The target was the bacterial integron-associated effector binding protein domain-containing protein.

Target sequence: MEELNKANKNLNKLADKDVRIIYLPPMTVAAAYVTGEDCEGKTINMITQFVKESGLLNIKPDARSFGFDCSQGAAVLGEPSRTYEMWVSVLNDMAIPAPLVKRTFDGGLYAAHVLRTWDFEDWRLLKEWVDASDKYANDWDSPRWISPETAAGQGFEETLNFYNFINKGSRMQDLQLDLLFPIKEKE

Starting minibinder sequence: MKEFTKADVKFYAMMYLRDRDMVKSFEKNGAPDYVDDSEEAIERRRQTVKGFLKDNRQYLVDYLKEKNS

Predicted structure:
Amino acid sequence: MEELNKANKNLNKLADKDVRIIYLPPMTVAAAYVTGEDCEGKTINMITQFVKESGLLNIKPDARSFGFDCSQGAAVLGEPSRTYEMWVSVLNDMAIPAPLVKRTFDGGLYAAHVLRTWDFEDWRLLKEWVDASDKYANDWDSPRWISPETAAGQGFEETLNFYNFINKGSRMQDLQLDLLFPIKEKE
Amino acid sequence: MKEFTKADVKFYAMMYLRDRDMVKSFEKNGAPDYVDDSEEAIERRRQTVKGFLKDNRQYLVDYLKEKNS
């Protein structure tokens, strides 16, 4: 086992068994986003506060939560600020209080890979897997929701243990993330 | 020689911003126990993205002009 794990690290490549193909259905979400320092932590706090104050998990126990970097390309050209956005799925007709906003996500096909270590190099490995695929095309640039406030389209980090994380206040190392890379079928 | 797409540029921009903020967070808050937070691992990721951005600056400028027109 140790030798196989060592070989996997040295290969620096995902095997087909490391990637799942999943479909995300259309959904309505409550979205929080923050630009600047500690944007991920502040965004998590906004989502947590909303979930607790609304009683969401009693209303929708199958709620799902996603996070993503939504900085526009301008941030790449020396813009110092980063924007992070988090979603939690809600009922279609649920009122969403400021400062959160309601968004409609169109759904779509994703290549999914559970984050193995907290260095996020797995994003690059997943991208390379997609780019080498005979069946799937890289769809990273295509928007699947409309956002006048932040950039649209891109992959997600889904919090697989969302219910426990929200209720327990767990350490970051207790968080389990699924990396979701947007794809479409070739042909 | 591989051509970079708009999708590649957006993806690597995300990686750069993530790596930058992750390093800041680790310096301030410490890293989780299972994370390879060695300076070499972090610096390698930073340099890869930095090199990509250096080589593709004009493409990013053109992309932003299209978005803002």

All structures, and the effects of every sequence change, were inferred from computed predictions and were not measured.

## Mutant 1: Arg45Phe

Arg45Phe, in the binder's second helix, ranked worse than the starting design. Arg45 had lain against target Asp119 and formed a salt bridge with it, which an uncharged ring cannot do. Losing that pairing may explain the result, but the mutant could not be placed reliably on the target, so its contacts were unknown. The starting sequence remained the working design.

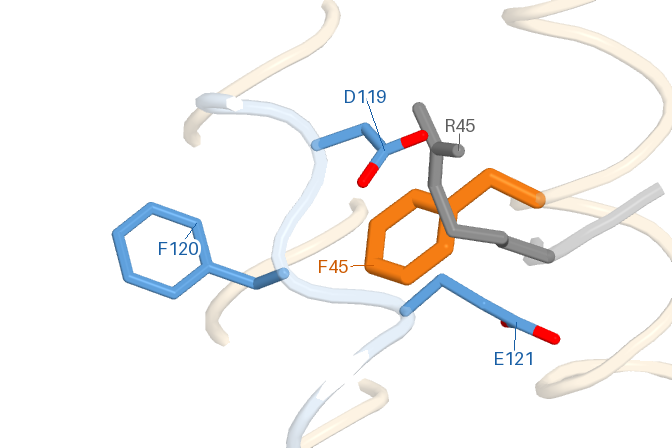
Arg45Phe beside target Asp119, Phe120 and Glu121, with the old side chain in gray, the new one in orange and target residues in blue. Only one of the repeated predictions is pictured each time, with dashes for its possible hydrogen bonds; only those that persist from model to model count as bonds in the text.

## Mutant 2: Ala13Ser, Asp19Tyr, Gln47Arg

Ala13Ser and Asp19Tyr in the first helix, together with Gln47Arg in the second, strengthened predicted binding. Asp19 had made no stable contact, whereas Tyr19 rested against target Asp119 and hydrogen-bonded to its backbone and to both the backbone and side chain of Glu121. A long, neutral hydrogen-bond donor plausibly suited this acidic patch better than a carboxylate. Ala13 had packed against target Val76, while Ser13 only grazed Val76 and Gly73, and neither residue at binder position 47 engaged the target steadily. Tyr19 was thus the likeliest contributor, though it was not tested alone. All three changes entered the working design.

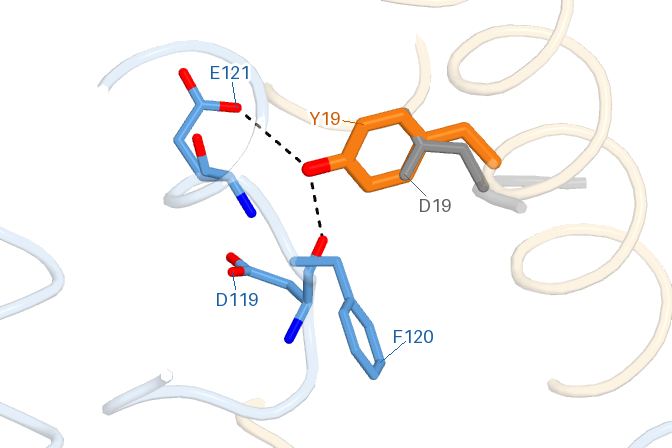
Asp19Tyr beside target Asp119, Phe120 and Glu121.

## Mutant 3: Arg45Phe

Repeated on the new working design, Arg45Phe ranked about the same and was not kept. Arg45 now only brushed target Asp119, and the phenylalanine packed against that residue. Unlike in mutant 1, there was no salt bridge to lose, which probably explains why one change had different effects in the two backgrounds.

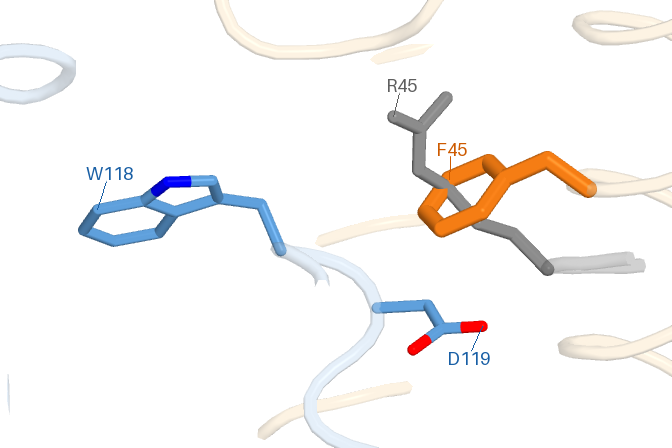
Arg45Phe near target Trp118 and Asp119, with the previous binder superimposed on the new pose.

## Mutant 4: Tyr12Trp, Arg18Asp, Met22Gln

The first-helix changes Tyr12Trp, Arg18Asp and Met22Gln together ranked worse and were discarded. Arg18 had formed salt bridges with target Asp69 and Glu157, despite lying near the positive Arg82. Asp18 paired with Arg82 instead, but gave up both bridges and sat close to the negative target Glu40. The ring at binder position 12 shifted from target Lys127 to Arg124, and Gln22 only skimmed target Trp118 and Phe120, where Met22 had packed against Asp119. Charge reversal in a mostly acidic site was a plausible cause, although it could not be separated from the other changes.

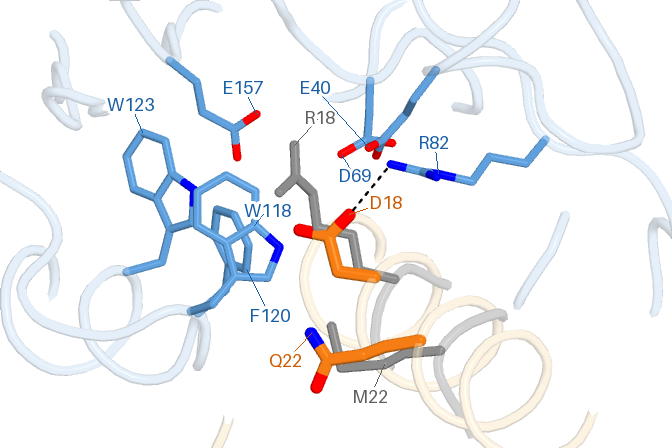
Arg18Asp and Met22Gln among target Glu40, Asp69, Arg82, Trp118, Phe120 and Glu157.

## Mutant 5: Tyr16Arg, Leu17His, Lys67Arg

Predicted binding was weaker with Tyr16Arg and Leu17His in the first helix and Lys67Arg in the second. Arg16 stayed against target Val76 and hydrogen-bonded to the Ala75 backbone, but lacked the tyrosine's contacts with Glu79. Leu17 had covered target Val76, Pro80 and Arg82, whereas His17 met Ser71, Ala75 and Arg82 and hydrogen-bonded to Asp69. Binder position 67 lost a marginal contact with target Gln72, and several salt bridges elsewhere rearranged. The new polar contacts may not have repaid the loss of nonpolar packing on this target loop. None of the changes was retained.

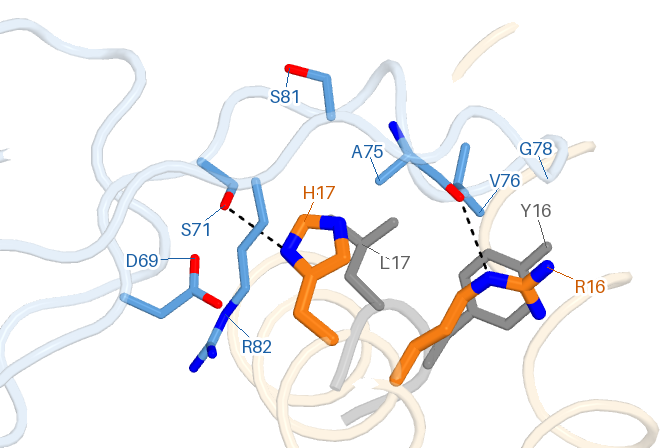
Leu17His and Tyr16Arg near target Asp69, Ser71, Ala75, Val76 and Arg82.

## Mutant 6: Phe11Tyr

Phe11Tyr, in the first helix, ranked worse and was dropped. Phe11 had occupied a pocket formed by target Trp123, Arg124, Lys127, Trp140 and Phe181. Tyrosine kept most of that packing and added hydrogen bonds to the backbone of Trp123 and Arg124. Burying a hydroxyl requires stripping it of water and finding it room, and in this largely aromatic pocket those costs may have outweighed the new bonds.

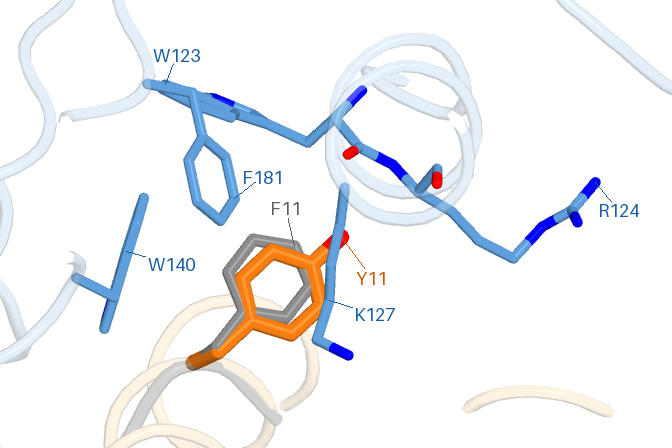
Phe11Tyr among target Trp123, Arg124, Lys127, Trp140 and Phe181.

## Mutant 7: Lys10Ser

Lys10Ser, in the first helix, left predicted binding essentially unchanged. Lys10 had packed against target Asp141 and formed a salt bridge with it. Serine remained against Asp141 and hydrogen-bonded to both it and target Trp140, while binder Tyr16 lost its contacts with target Glu79. Short hydrogen bonds apparently could stand in for the charge pair. The working design kept its lysine.

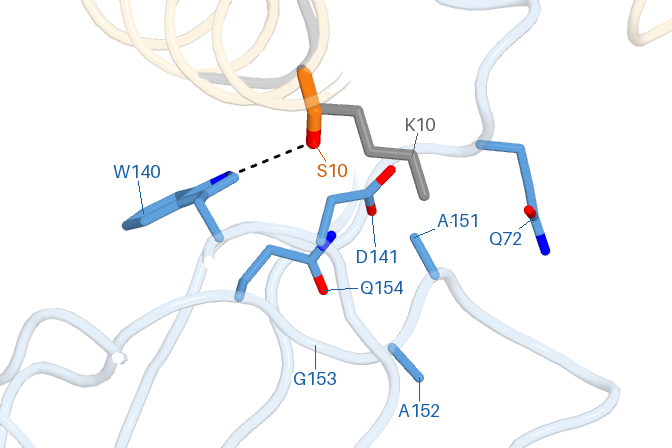
Lys10Ser near target Gln72, Trp140, Asp141 and Gln154.

## Mutant 8: Phe11Tyr, Tyr16Phe, Lys67Arg

Combining Phe11Tyr and Tyr16Phe in the first helix with Lys67Arg in the second gave a mutant that ranked far worse. Tyr11 again hydrogen-bonded to the target backbone in the aromatic pocket. Phe16 still lay against target Val76 but, lacking a hydroxyl, lost the hydrogen bond to Glu79, and Arg67 made no stable contact. The drop exceeded that of Phe11Tyr alone, suggesting that one or both accompanying changes added to the cost. All three were discarded.

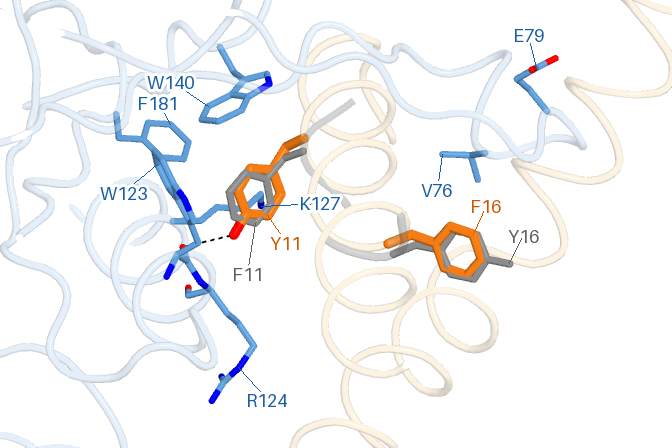
Phe11Tyr and Tyr16Phe with target Val76, Glu79, Trp123, Arg124, Lys127, Trp140 and Phe181.

## Mutant 9: Phe52Arg

Phe52Arg, in the second helix, ranked better. Phe52 had made only glancing contact with target Val76, whereas Arg52 formed a salt bridge with target Asp119 and lay along Glu121. Elsewhere, binder Asp21 gained a salt bridge with target Arg82 and binder Arg45 reached the backbone of target Trp118, although binder Tyr16 lost packing. The gain probably came from replacing a little-used ring with a long, positive side chain that complemented the acidic patch. Arg52 joined the working design.

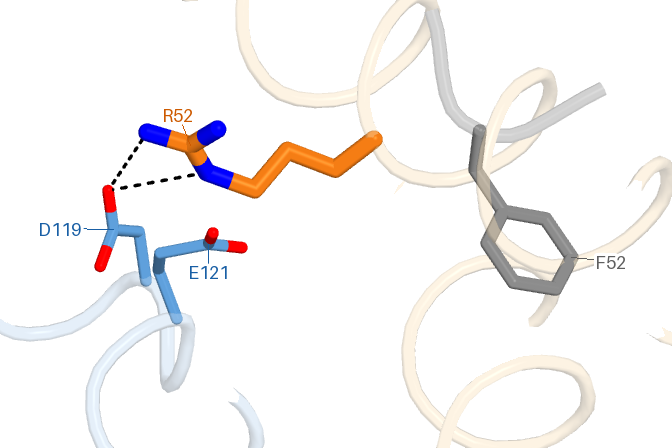
Phe52Arg beside target Asp119 and Glu121, with the previous binder superimposed on the new pose.

## Mutant 10: Asp8Glu, Phe11Thr, Leu64Lys

With Asp8Glu and Phe11Thr in the first helix and Leu64Lys in the second, predicted binding was far weaker. Of the whole pocket that Phe11 had filled, the small threonine reached only target Trp140, and faintly. Glu8 lay against target Lys127 without the salt bridge that Asp8 had made. Lys64 merely brushed target Leu77, where Leu64 had packed against Val76. Emptying the aromatic pocket was the most likely cause, though no change was isolated, and the working design stayed as it was.

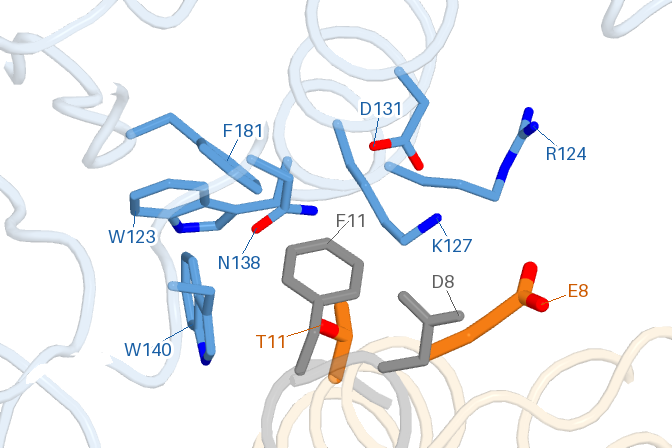
Phe11Thr and Asp8Glu among target Trp123, Arg124, Lys127, Asp131, Trp140 and Phe181.

## Mutant 11: Met22Ser

The first-helix change Met22Ser ranked level with the working design and was not adopted. Met22 had rested on target Phe120, while the shorter serine made no lasting contact. That nonpolar contact therefore appeared to contribute little.

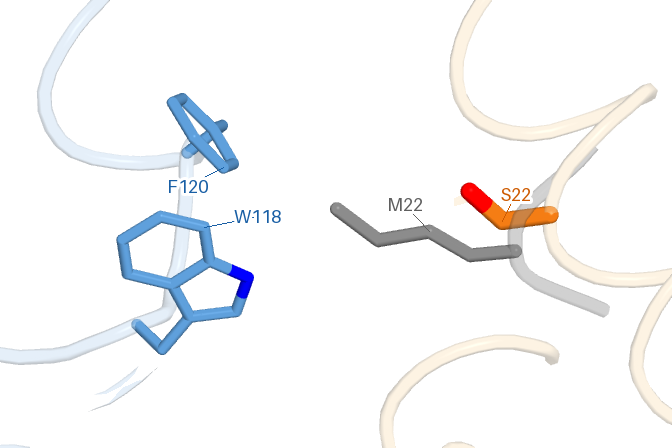
Met22Ser near target Trp118 and Phe120.

## Mutant 12: Asp21Gly

Asp21Gly, also in the first helix, made no appreciable difference to the ranking. Asp21 had packed against target Arg82 and formed a salt bridge with it, and glycine did neither. Surface salt bridges compete with water and often yield little net benefit, which may have been the case here. Asp21 was retained.

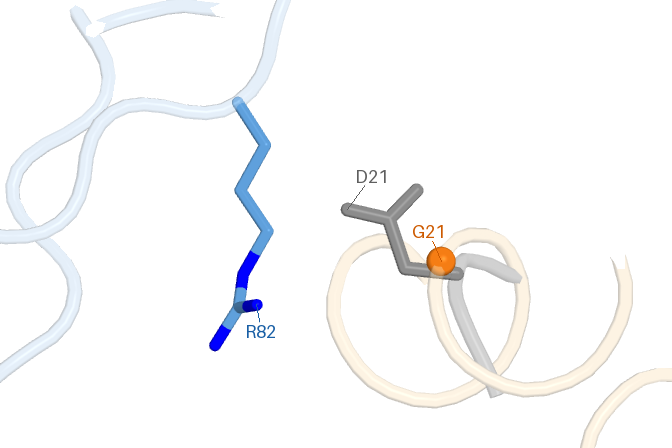
Asp21Gly beside target Arg82.

## Mutant 13: Arg45Asp

Predicted binding was about the same after Arg45Asp in the second helix. The arginine's hydrogen bond to the backbone of target Trp118 disappeared, and aspartate found no stable partner. Together with mutant 3, this suggested that position 45 mattered little once other binder residues engaged the patch around target Asp119. The change was not carried forward.

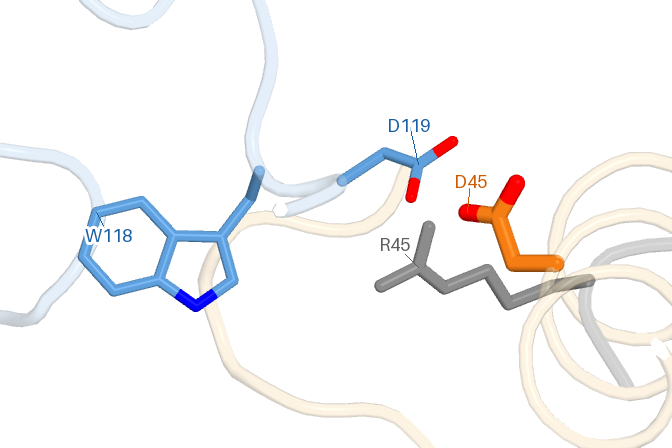
Arg45Asp near target Trp118 and Asp119.

## Mutant 14: Lys10Asn

Lys10Asn, in the first helix, gave stronger predicted binding. Lys10 had formed a salt bridge with target Asp141 and contacted Gln154 and the Ala152 backbone. Asn10 instead hydrogen-bonded to Asp141 and to the backbone of target Gly73, linking two target loops. Binder Val9 and Ser13 also settled against target Gly73 and Val76, respectively. Serine had bonded to Asp141 without benefit in mutant 7, so the amide's added reach to Gly73 may have made the difference. Asn10 became part of the working design.

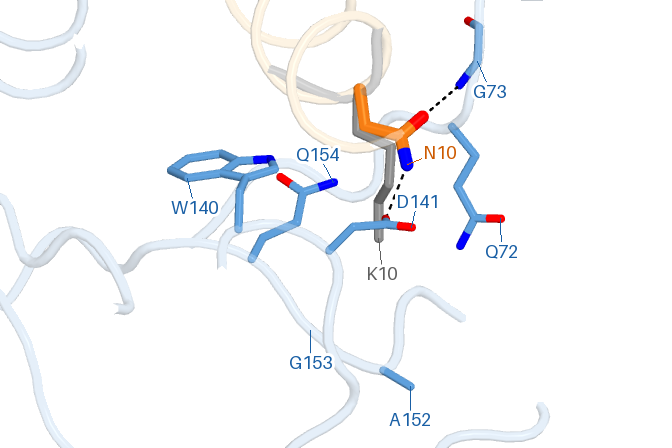
Lys10Asn among target Gly73, Trp140, Asp141, Ala152 and Gln154.

## Mutant 15: Phe11Asn, Asp21Lys, Asp33Lys

Phe11Asn and Asp21Lys in the first helix, with Asp33Lys in the following loop, ranked far worse and were discarded. The mutant's placement was too uncertain to assign contacts. Beforehand, Phe11 had filled the aromatic pocket, Asp21 had paired with target Arg82, and Asp33 had only grazed target Trp118 and Gln173. A small polar residue at position 11 was the likeliest problem, as in mutant 10, although repulsion between Lys21 and target Arg82 could also have contributed.

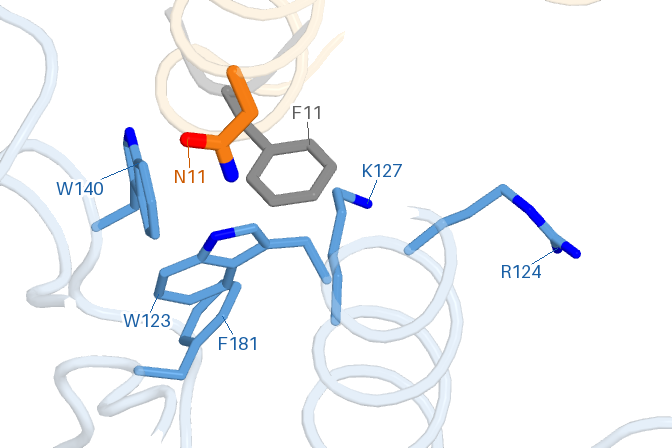
Phe11Asn among target Trp123, Arg124, Lys127, Trp140 and Phe181, with the mutant superimposed on the working design's pose.

## Mutant 16: Leu60Val

The second-helix change Leu60Val weakened predicted binding and was not kept. Leu60 had packed against target Leu77, and valine contacted both Leu77 and Ala74, so the local contacts did not explain the result. Elsewhere, binder Val9 and Asn10 lost their hold on target Gly73, and binder Tyr16 shifted from target Leu77 to Glu79. Valine's branched side chain suits helices less well and may have disturbed the interface indirectly.

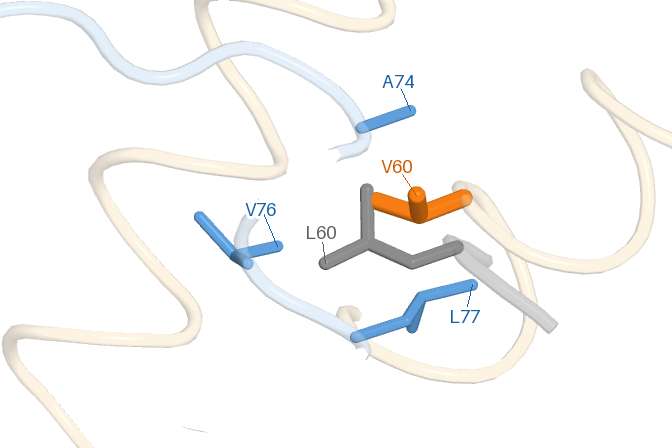
Leu60Val near target Ala74, Val76 and Leu77.

## Mutant 17: Arg57Tyr

Arg57Tyr, in the second helix, ranked on a par with the working design. Arginine had scarcely reached target Leu77, whereas the tyrosine ring packed against it. Extra cover for a residue already contacted by binder Tyr16 and Leu60 seemed to add little, and the change was not adopted.

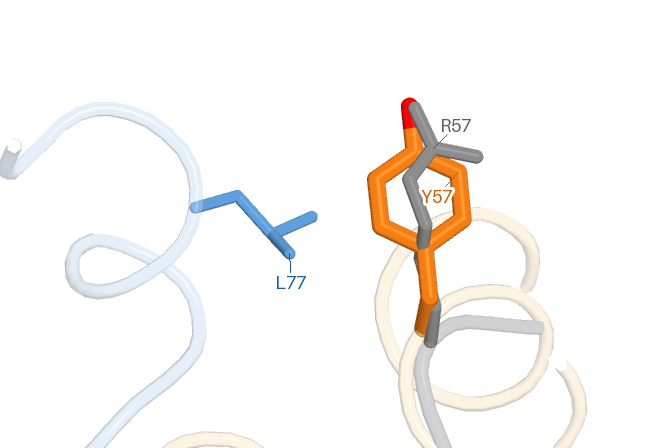
Arg57Tyr beside target Leu77.

## Mutant 18: Tyr16Leu

With Tyr16Leu in the first helix, the mutant ranked worse. Tyr16 had spanned target Val76 and Leu77, but leucine reached only Val76. Although binder Leu64 gained contact with Leu77, binder Val9 and Asn10 again parted from target Gly73. The larger ring may have helped seat this target loop against the binder, and Tyr16 stayed in the working design.

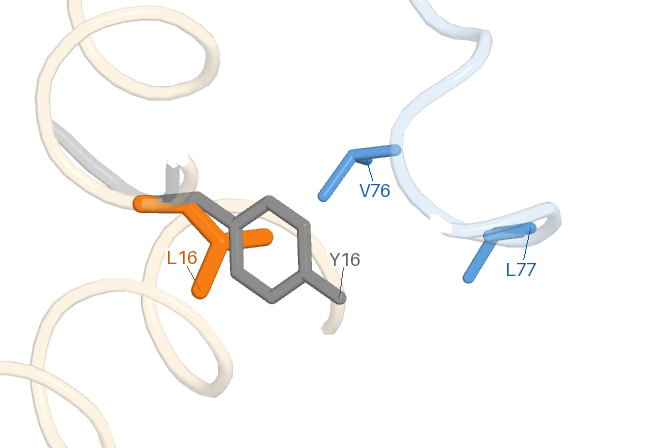
Tyr16Leu beside target Val76 and Leu77.

## Final design

The best design overall was mutant 14, which carried Lys10Asn, Ala13Ser, Asp19Tyr, Gln47Arg and Phe52Arg. It ranked far better than the starting design, and its interface was predicted with confidence.

Final sequence: MKEFTKADVNFYSMMYLRYRDMVKSFEKNGAPDYVDDSEEAIERRRRTVKGRLKDNRQYLVDYLKEKNS

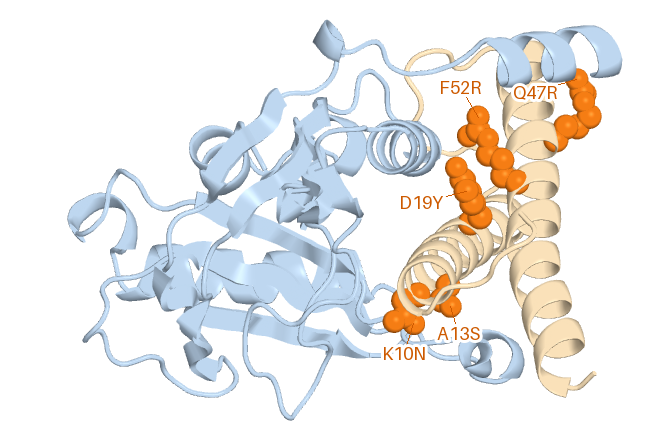
The whole final complex, with the target in pale blue, the binder in pale orange and side chains that differ from the start as orange spheres.

## What the predictions favored

The binder's first helix carried most of the interface. The predictions favored phenylalanine at position 11, in the pocket lined by target Trp123, Trp140 and Phe181. At the acidic patch of target Asp119 and Glu121, they favored arginine at binder position 52 and probably tyrosine at 19. Binder Arg18, paired with target Asp69 and Glu157, also appeared worth keeping, although it was changed only in combination.

Along the target loop from Gly73 to Leu77, the preferred binder residues were asparagine at 10, bridging to target Asp141, tyrosine at 16, and leucine at 60 and perhaps at 17. Binder positions 21, 22 and 57 tolerated the single changes tried, as did 45 after mutant 2.

The predictions argued against a hydroxyl or a small polar side chain at position 11, smaller side chains at 16 and 60 and, less certainly, a negative charge at 18. Added contacts alone did not ensure a better rank: the favored designs kept a nonpolar ring in the aromatic pocket and presented hydrogen-bond donors or positive charges to the target's acidic residues.